Scientist: The target is a plasmid replication, integration and excision activator from Micromonosporaceae. Its site spans several strands and neighbouring loops, faced by a two-helix minibinder.

Target: MGINPKSMIPIRFELMFSHGAQLITAIEPVMEFENGKSTGRQKVDQGTGEPIWSCTVLDNDPDTRGPAKSVKVQILSRVQPVPPSPIKVPGTSIEVTPVEFEGMAIRPYVAQVMEGRYKVAYSVFARDIVAPAPADFTPAGK

Starting binder: MSEEEEERREDRNFSRSRREFNRLLERFMVRGEPASPEDERRLRRNLRAFRRYDRYQERKARRRNR

This is the structural model for those sequences.
Amino acid sequence: MGINPKSMIPIRFELMFSHGAQLITAIEPVMEFENGKSTGRQKVDQGTGEPIWSCTVLDNDPDTRGPAKSVKVQILSRVQPVPPSPIKVPGTSIEVTPVEFEGMAIRPYVAQVMEGRYKVAYSVFARDIVAPAPADFTPAGK
Amino acid sequence: MSEEEEERREDRNFSRSRREFNRLLERFMVRGEPASPEDERRLRRNLRAFRRYDRYQERKARRRNR
């Protein structure tokens, strides 16, 4: 038995996003490119054979010294994922979309930070996007 | 502007917007404080900054995949 080089490491949502997450982009198909041009076909994950969708979430972790980046999540699904409905920030017209992911996994890779310096980074995958449990919206601060 | 300078600026702008956004959300959604029109404008500005940062990250990723 050999390990598939495209293998993903399962991870729980709560371990990856211990303070929850919010969707900040639409969920879009990832398009396949050939010779610098889109082929018009949606990219397929080689390890699972599933079409790839992409979105970006904001990590609700309040630690201001942690990573200052949004997190891209690739959803592997034959059907276009439907995000949960947004909720309104009280007293404003601003909407936020708290989300969770099911079937999460990561794929580590080596990323160059600067010349001669590298770090381990992770591609983040999921099988579905869902609304958080009703009692679990936890924004920054606690 | 060099690629390194652009990256530092983009990371700094995103970090600032994220901290402000999260602090405002805690005030309004956890502590129940009323939001002012100024607070609403800040939240909207932060959301725009997140979308700008996402587009920057996509451009950067495409350059590195060549």

Colleague: All structures here, and all judgments about binding, are computed rather than measured. Each step mutates the best binder so far, the reference, and is compared with it.

Scientist: Is binding gained or reduced with R18→V/F28→M/F50→Y?

Colleague: Greatly reduced, in the prediction. Binder R18 lies against target L58 and hydrogen-bonds to the backbone of target D59 and D61, which valine's side chain cannot do. Binder F28 covers target V89, and binder F50 covers target I24 and L58. The variant has no reliable placement, so the cause stays open.

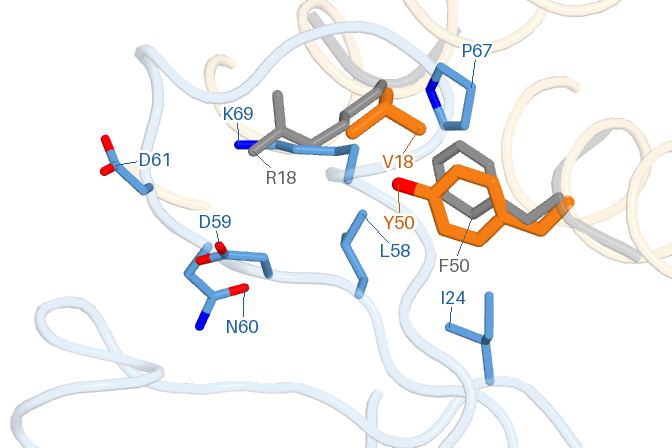
R18→V/F50→Y near target I24, L58, D59 and D61, with old side chains gray, new ones orange and target residues blue. Here and below, any dashes link polar atoms that lie close in one sampled model; some don't hold up in repeat predictions, and the text doesn't count them.

Scientist: Rate A35→H/L43→A: helps, hurts, or neutral?

Colleague: It hurts predicted binding badly, leaving no convincing complex. A35, in the binder's loop, grazes target P90 to T92, while L43, in its second helix, rests on target I94. Histidine may crowd the loop, or alanine may leave a hydrophobic gap.

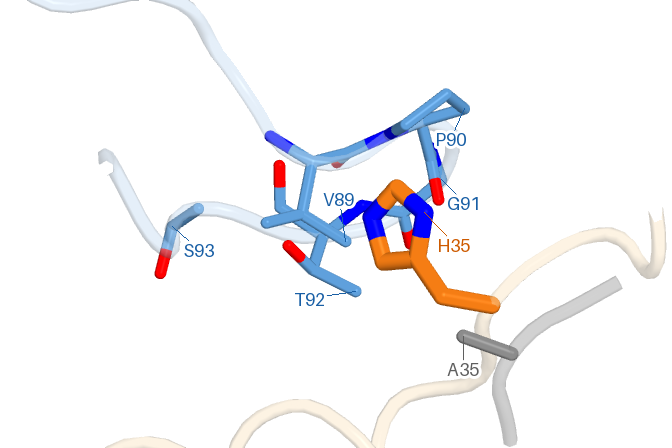
A35→H, overlaid on the reference pose, beside target P90, G91 and T92.

Scientist: Does F14→L/A35→I/R51→Y weaken the binder's hold?

Colleague: Yes, the modelled hold is far weaker and the pose uncertain. F14, in the binder's first helix, sits against target L58 and A68 to S70, a surface leucine may cover poorly. Binder A35 and R51 only skim the target, but their replacements could also contribute.

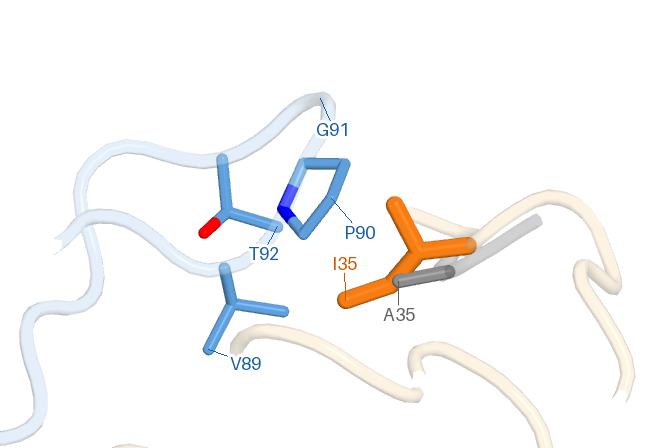
A35→I beside target V89 to T92.

Scientist: Is F14→L/E40→R a gain-of-binding variant?

Colleague: No, a large loss is predicted, with no dependable pose. Binder E40 hydrogen-bonds to the side chain and backbone of target S93. Arginine replaces an acceptor with a longer donor, probably a poor match, though the binder also loses its F14 ring.

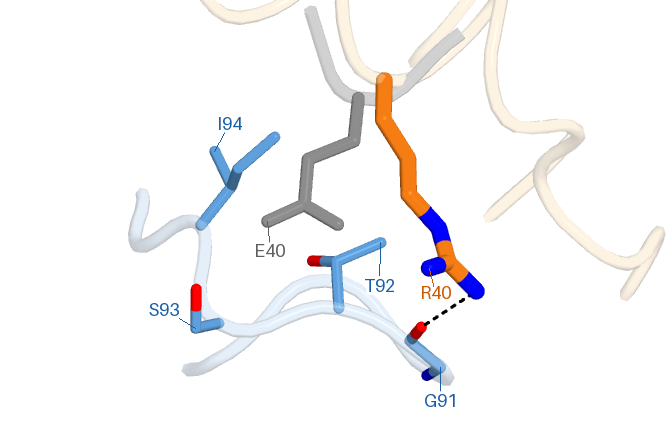
E40→R beside target T92, S93 and I94.

Scientist: Your verdict on L43→F/R44→E: help, hindrance, or neither?

Colleague: A severe hindrance to computed binding. Both original residues lean on target I94, and binder R44 hydrogen-bonds to target S93. The ring may be too bulky or glutamate too short, but no trustworthy structure emerges to settle it.

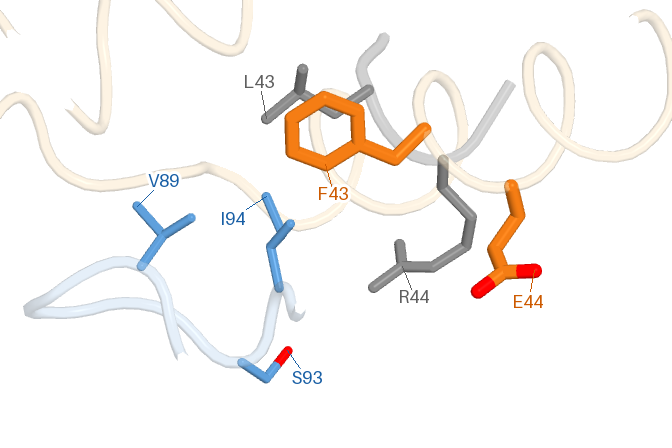
L43→F/R44→E near target V89, S93 and I94.

Scientist: Is binding gained or reduced with E26→D/F28→L?

Colleague: Gained, by prediction, and this becomes the reference. The shorter binder D26 lets go of target A140, while binder L28 keeps the hydrophobic contact with target V89. Elsewhere, binder R18 bonds to target T64 and binder A35 settles on target G91, although binder E58 loses its salt bridge to target K72. Leucine may seat the target loop better, but neither mutation is tested alone.

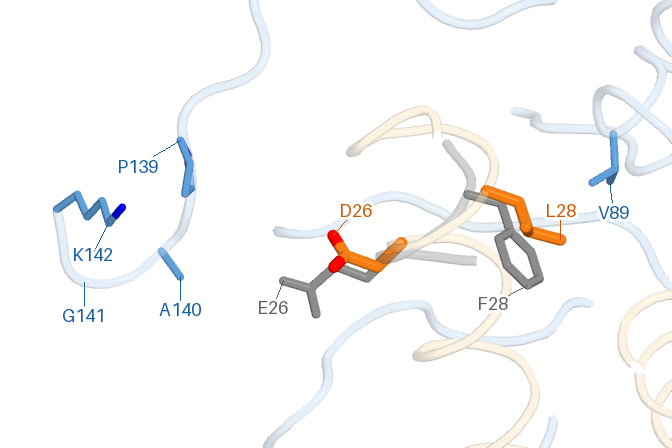
E26→D/F28→L near target V89, P139 and A140.

Scientist: How does S15→R/R18→H rate?

Colleague: It helps modelled binding, and both mutations carry forward. Binder S15 merely brushes target P67, whereas arginine reaches far enough to hydrogen-bond to the backbone of target G66. Binder H18 gives up bonds to target D61 and T64, keeps the one to target D59, and lies against target L58 and K69. The salt bridge to target K72 also returns.

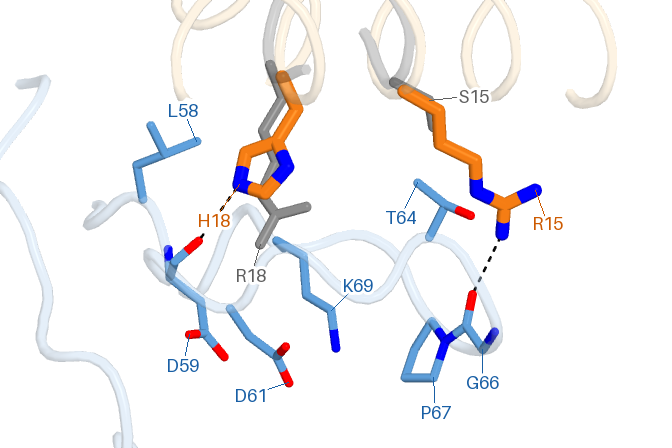
S15→R/R18→H near target L58, D59, G66 and K69.

Scientist: Does H18→R/F21→H loosen the hold?

Colleague: Yes, the expected hold is reduced. Binder R18 bonds to the backbone of target D61 instead of D59, and binder R15 loses its bond to target G66. Binder position 21 also leaves target L58 and only grazes target Q22. Either mutation could be responsible.

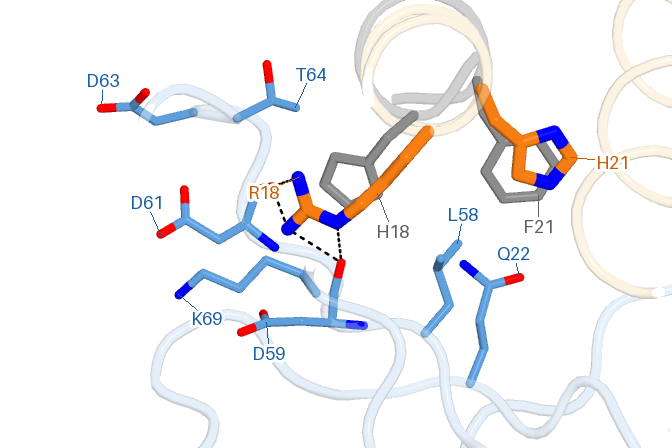
H18→R/F21→H near target Q22, L58, D59 and D61.

Scientist: Should R15→A/R51→E count as a gain of binding?

Colleague: No, it is predicted to lose binding. Binder R15 and R51 hydrogen-bond to the target backbone at G66 and I24, respectively. Neither replacement side chain can donate to a backbone carbonyl, and both bonds disappear.

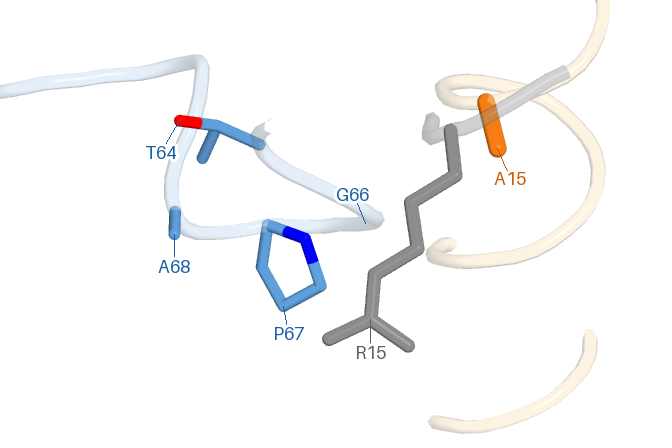
R15→A beside target G66 and P67.

Scientist: What is the verdict on E4→D/L43→W?

Colleague: A major hindrance in the prediction, with no settled pose. Binder E4 has no lasting target contact, whereas binder L43 fits against target V89 and I94. An oversized tryptophan is therefore the likelier cause.

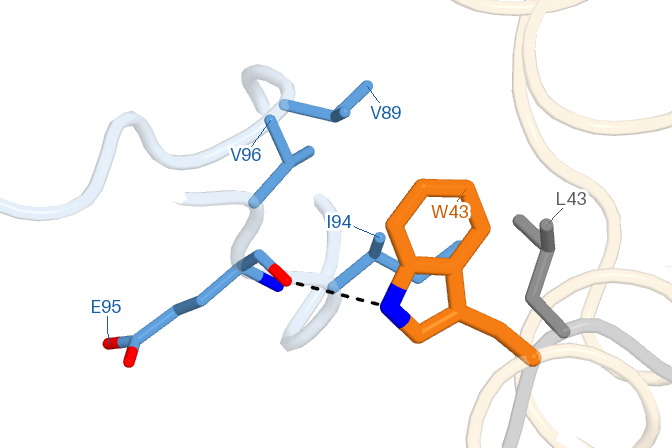
L43→W near target V89, I94 and V96.

Scientist: Does binding rise or fall with V30→W/A35→S/D54→A?

Colleague: Computed binding falls sharply. Binder W30 extends its contact from target P139 to T138, and binder S35 adds a hydrogen bond to the backbone of target G91. However, binder A54 loses aspartate's hydrogen bond and packing with target T56. That may outweigh the additions, though the effects aren't separated.

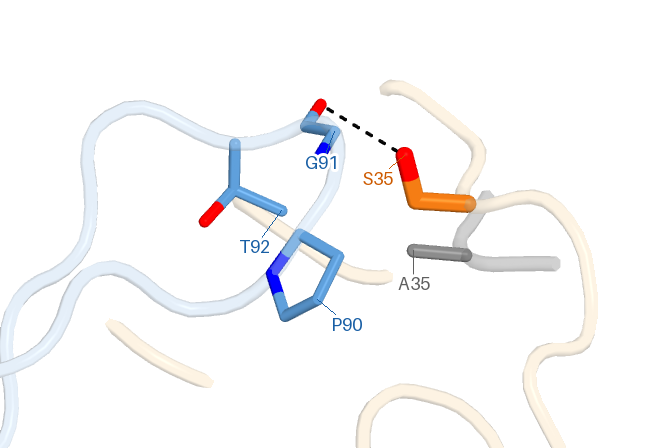
A35→S beside target P90, G91 and T92.

Scientist: Rate F14→S/H18→Q: helps, hurts, or neutral?

Colleague: It hurts predicted binding greatly. Both binder rings lie on target L58 and K69. Serine makes no stable contact, and glutamine only skims the surface, without the bond to target D59. Binder Y53 and E58 also lose target S70 and K72, suggesting that the rings help position the other helix.

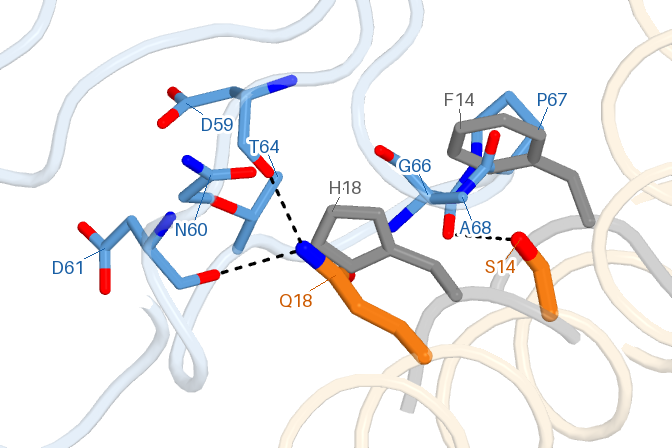
F14→S/H18→Q near target D59, T64 and A68.

Scientist: Does F14→M/L47→H/R64→E reduce the hold?

Colleague: Yes, the modelled hold weakens. Binder M14 retains target K69 and S70 but misses L58, perhaps for lack of a broad ring. Binder E64 loses arginine's bonds to the backbone of target Q112 and V113, while binder position 47 stays marginal. Contacts elsewhere with target G66, I87 and V89 also lapse.

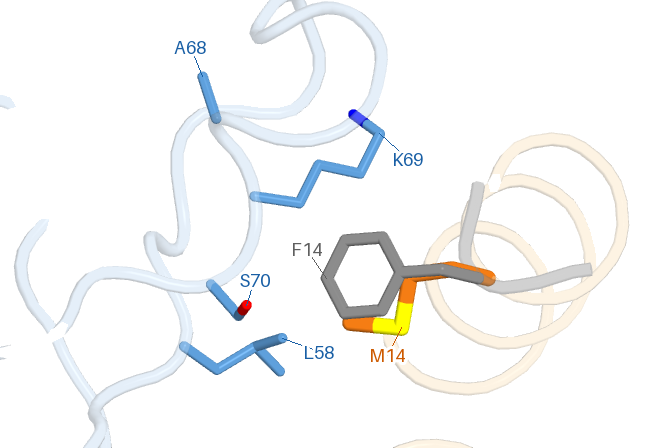
F14→M near target L58, K69 and S70.

Scientist: Is F21→H/N22→L/R66→Q a gain-of-binding variant?

Colleague: Yes, it gains predicted binding and becomes the reference. Binder L22 nestles against target N60 and P62, which asparagine hardly reaches, and leucine suits proline's nonpolar ring. This plausibly offsets binder H21 drawing back from target L58 and some lost packing along target V89 to S93. Binder position 66 stays unengaged.

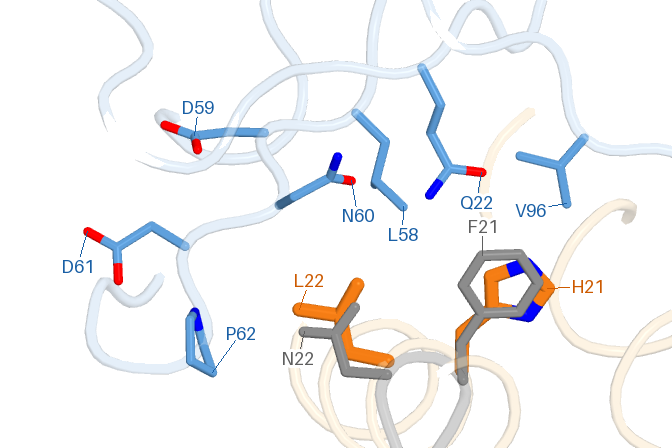
F21→H/N22→L near target Q22, L58, N60 and P62.

Scientist: Is R44→M/E58→R a help, a hindrance, or neither?

Colleague: Neither, by prediction, so the reference stays. Binder M44 still rests on target I94 without bonding to target S93, and binder R58 forfeits the salt bridge to target K72. Those polar contacts appear dispensable here.

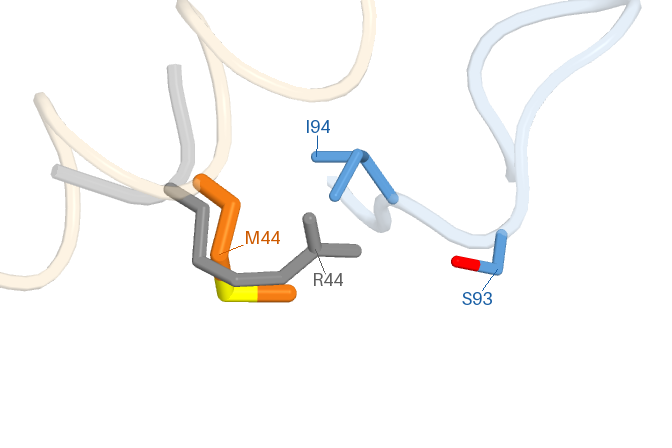
R44→M beside target S93 and I94.

Scientist: Is binding gained or reduced with L22→N/D54→E?

Colleague: Reduced, as modelled. Binder N22 gains a hydrogen bond to the backbone of target D59 but stops covering target P62, while binder E54 preserves the bond to target T56. That points toward leucine's packing, although the longer glutamate may carry its own cost.

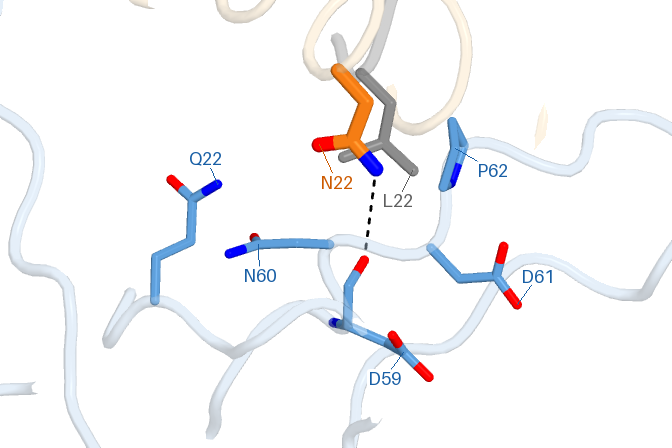
L22→N beside target D59, N60 and P62.

Scientist: How does L43→I/R62→H/R64→H rate?

Colleague: Neutral for predicted binding, so it isn't kept. Binder I43 stays against target I94, consistent with a preference for a leucine-sized group. Binder H62 remains off the interface, and binder H64, like the arginine, only grazes the target around Q112.

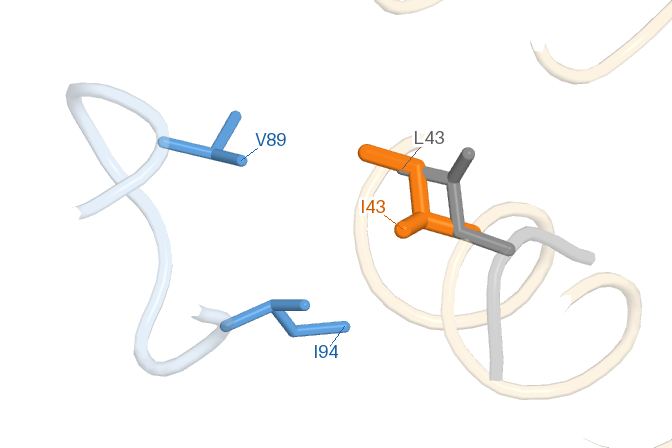
L43→I beside target V89 and I94.

Scientist: Which design is best overall?

Colleague: The one carrying S15→R/R18→H/F21→H/N22→L/E26→D/F28→L/R66→Q. It has a confidently modelled interface and is predicted to bind far better than the start.

Its sequence: MSEEEEERREDRNFRRSHREHLRLLDRLMVRGEPASPEDERRLRRNLRAFRRYDRYQERKARRRNQ

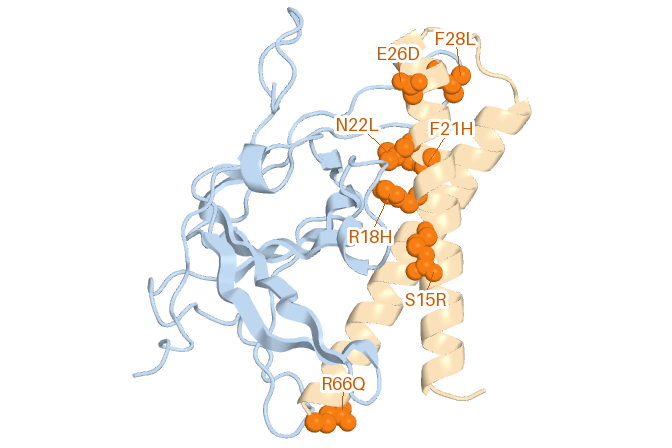
The final complex, with the target pale blue, the binder pale orange and mutated side chains as orange spheres.

Scientist: What does this target want from a binder?

Colleague: Because the mutations come in groups, individual preferences are inferences. On the binder's first helix, the predictions favor rings at 14 and 18 against target L58 and K69, a long hydrogen-bond donor at 15, and leucines at 22 and 28 against target P62 and V89. They favor a small alanine at loop position 35.

On the binder's second helix, they favor a medium aliphatic residue at 43 for target I94, and acidic acceptors at 40 and 54 for target S93 and T56. Binder F50 and R51 are worth keeping beside target I24, while binder positions 44 and 58 look more tolerant. The predictions argue against removing the binder's ring at 14, enlarging 35, trimming 54 to alanine, or making 43 tiny or aromatic.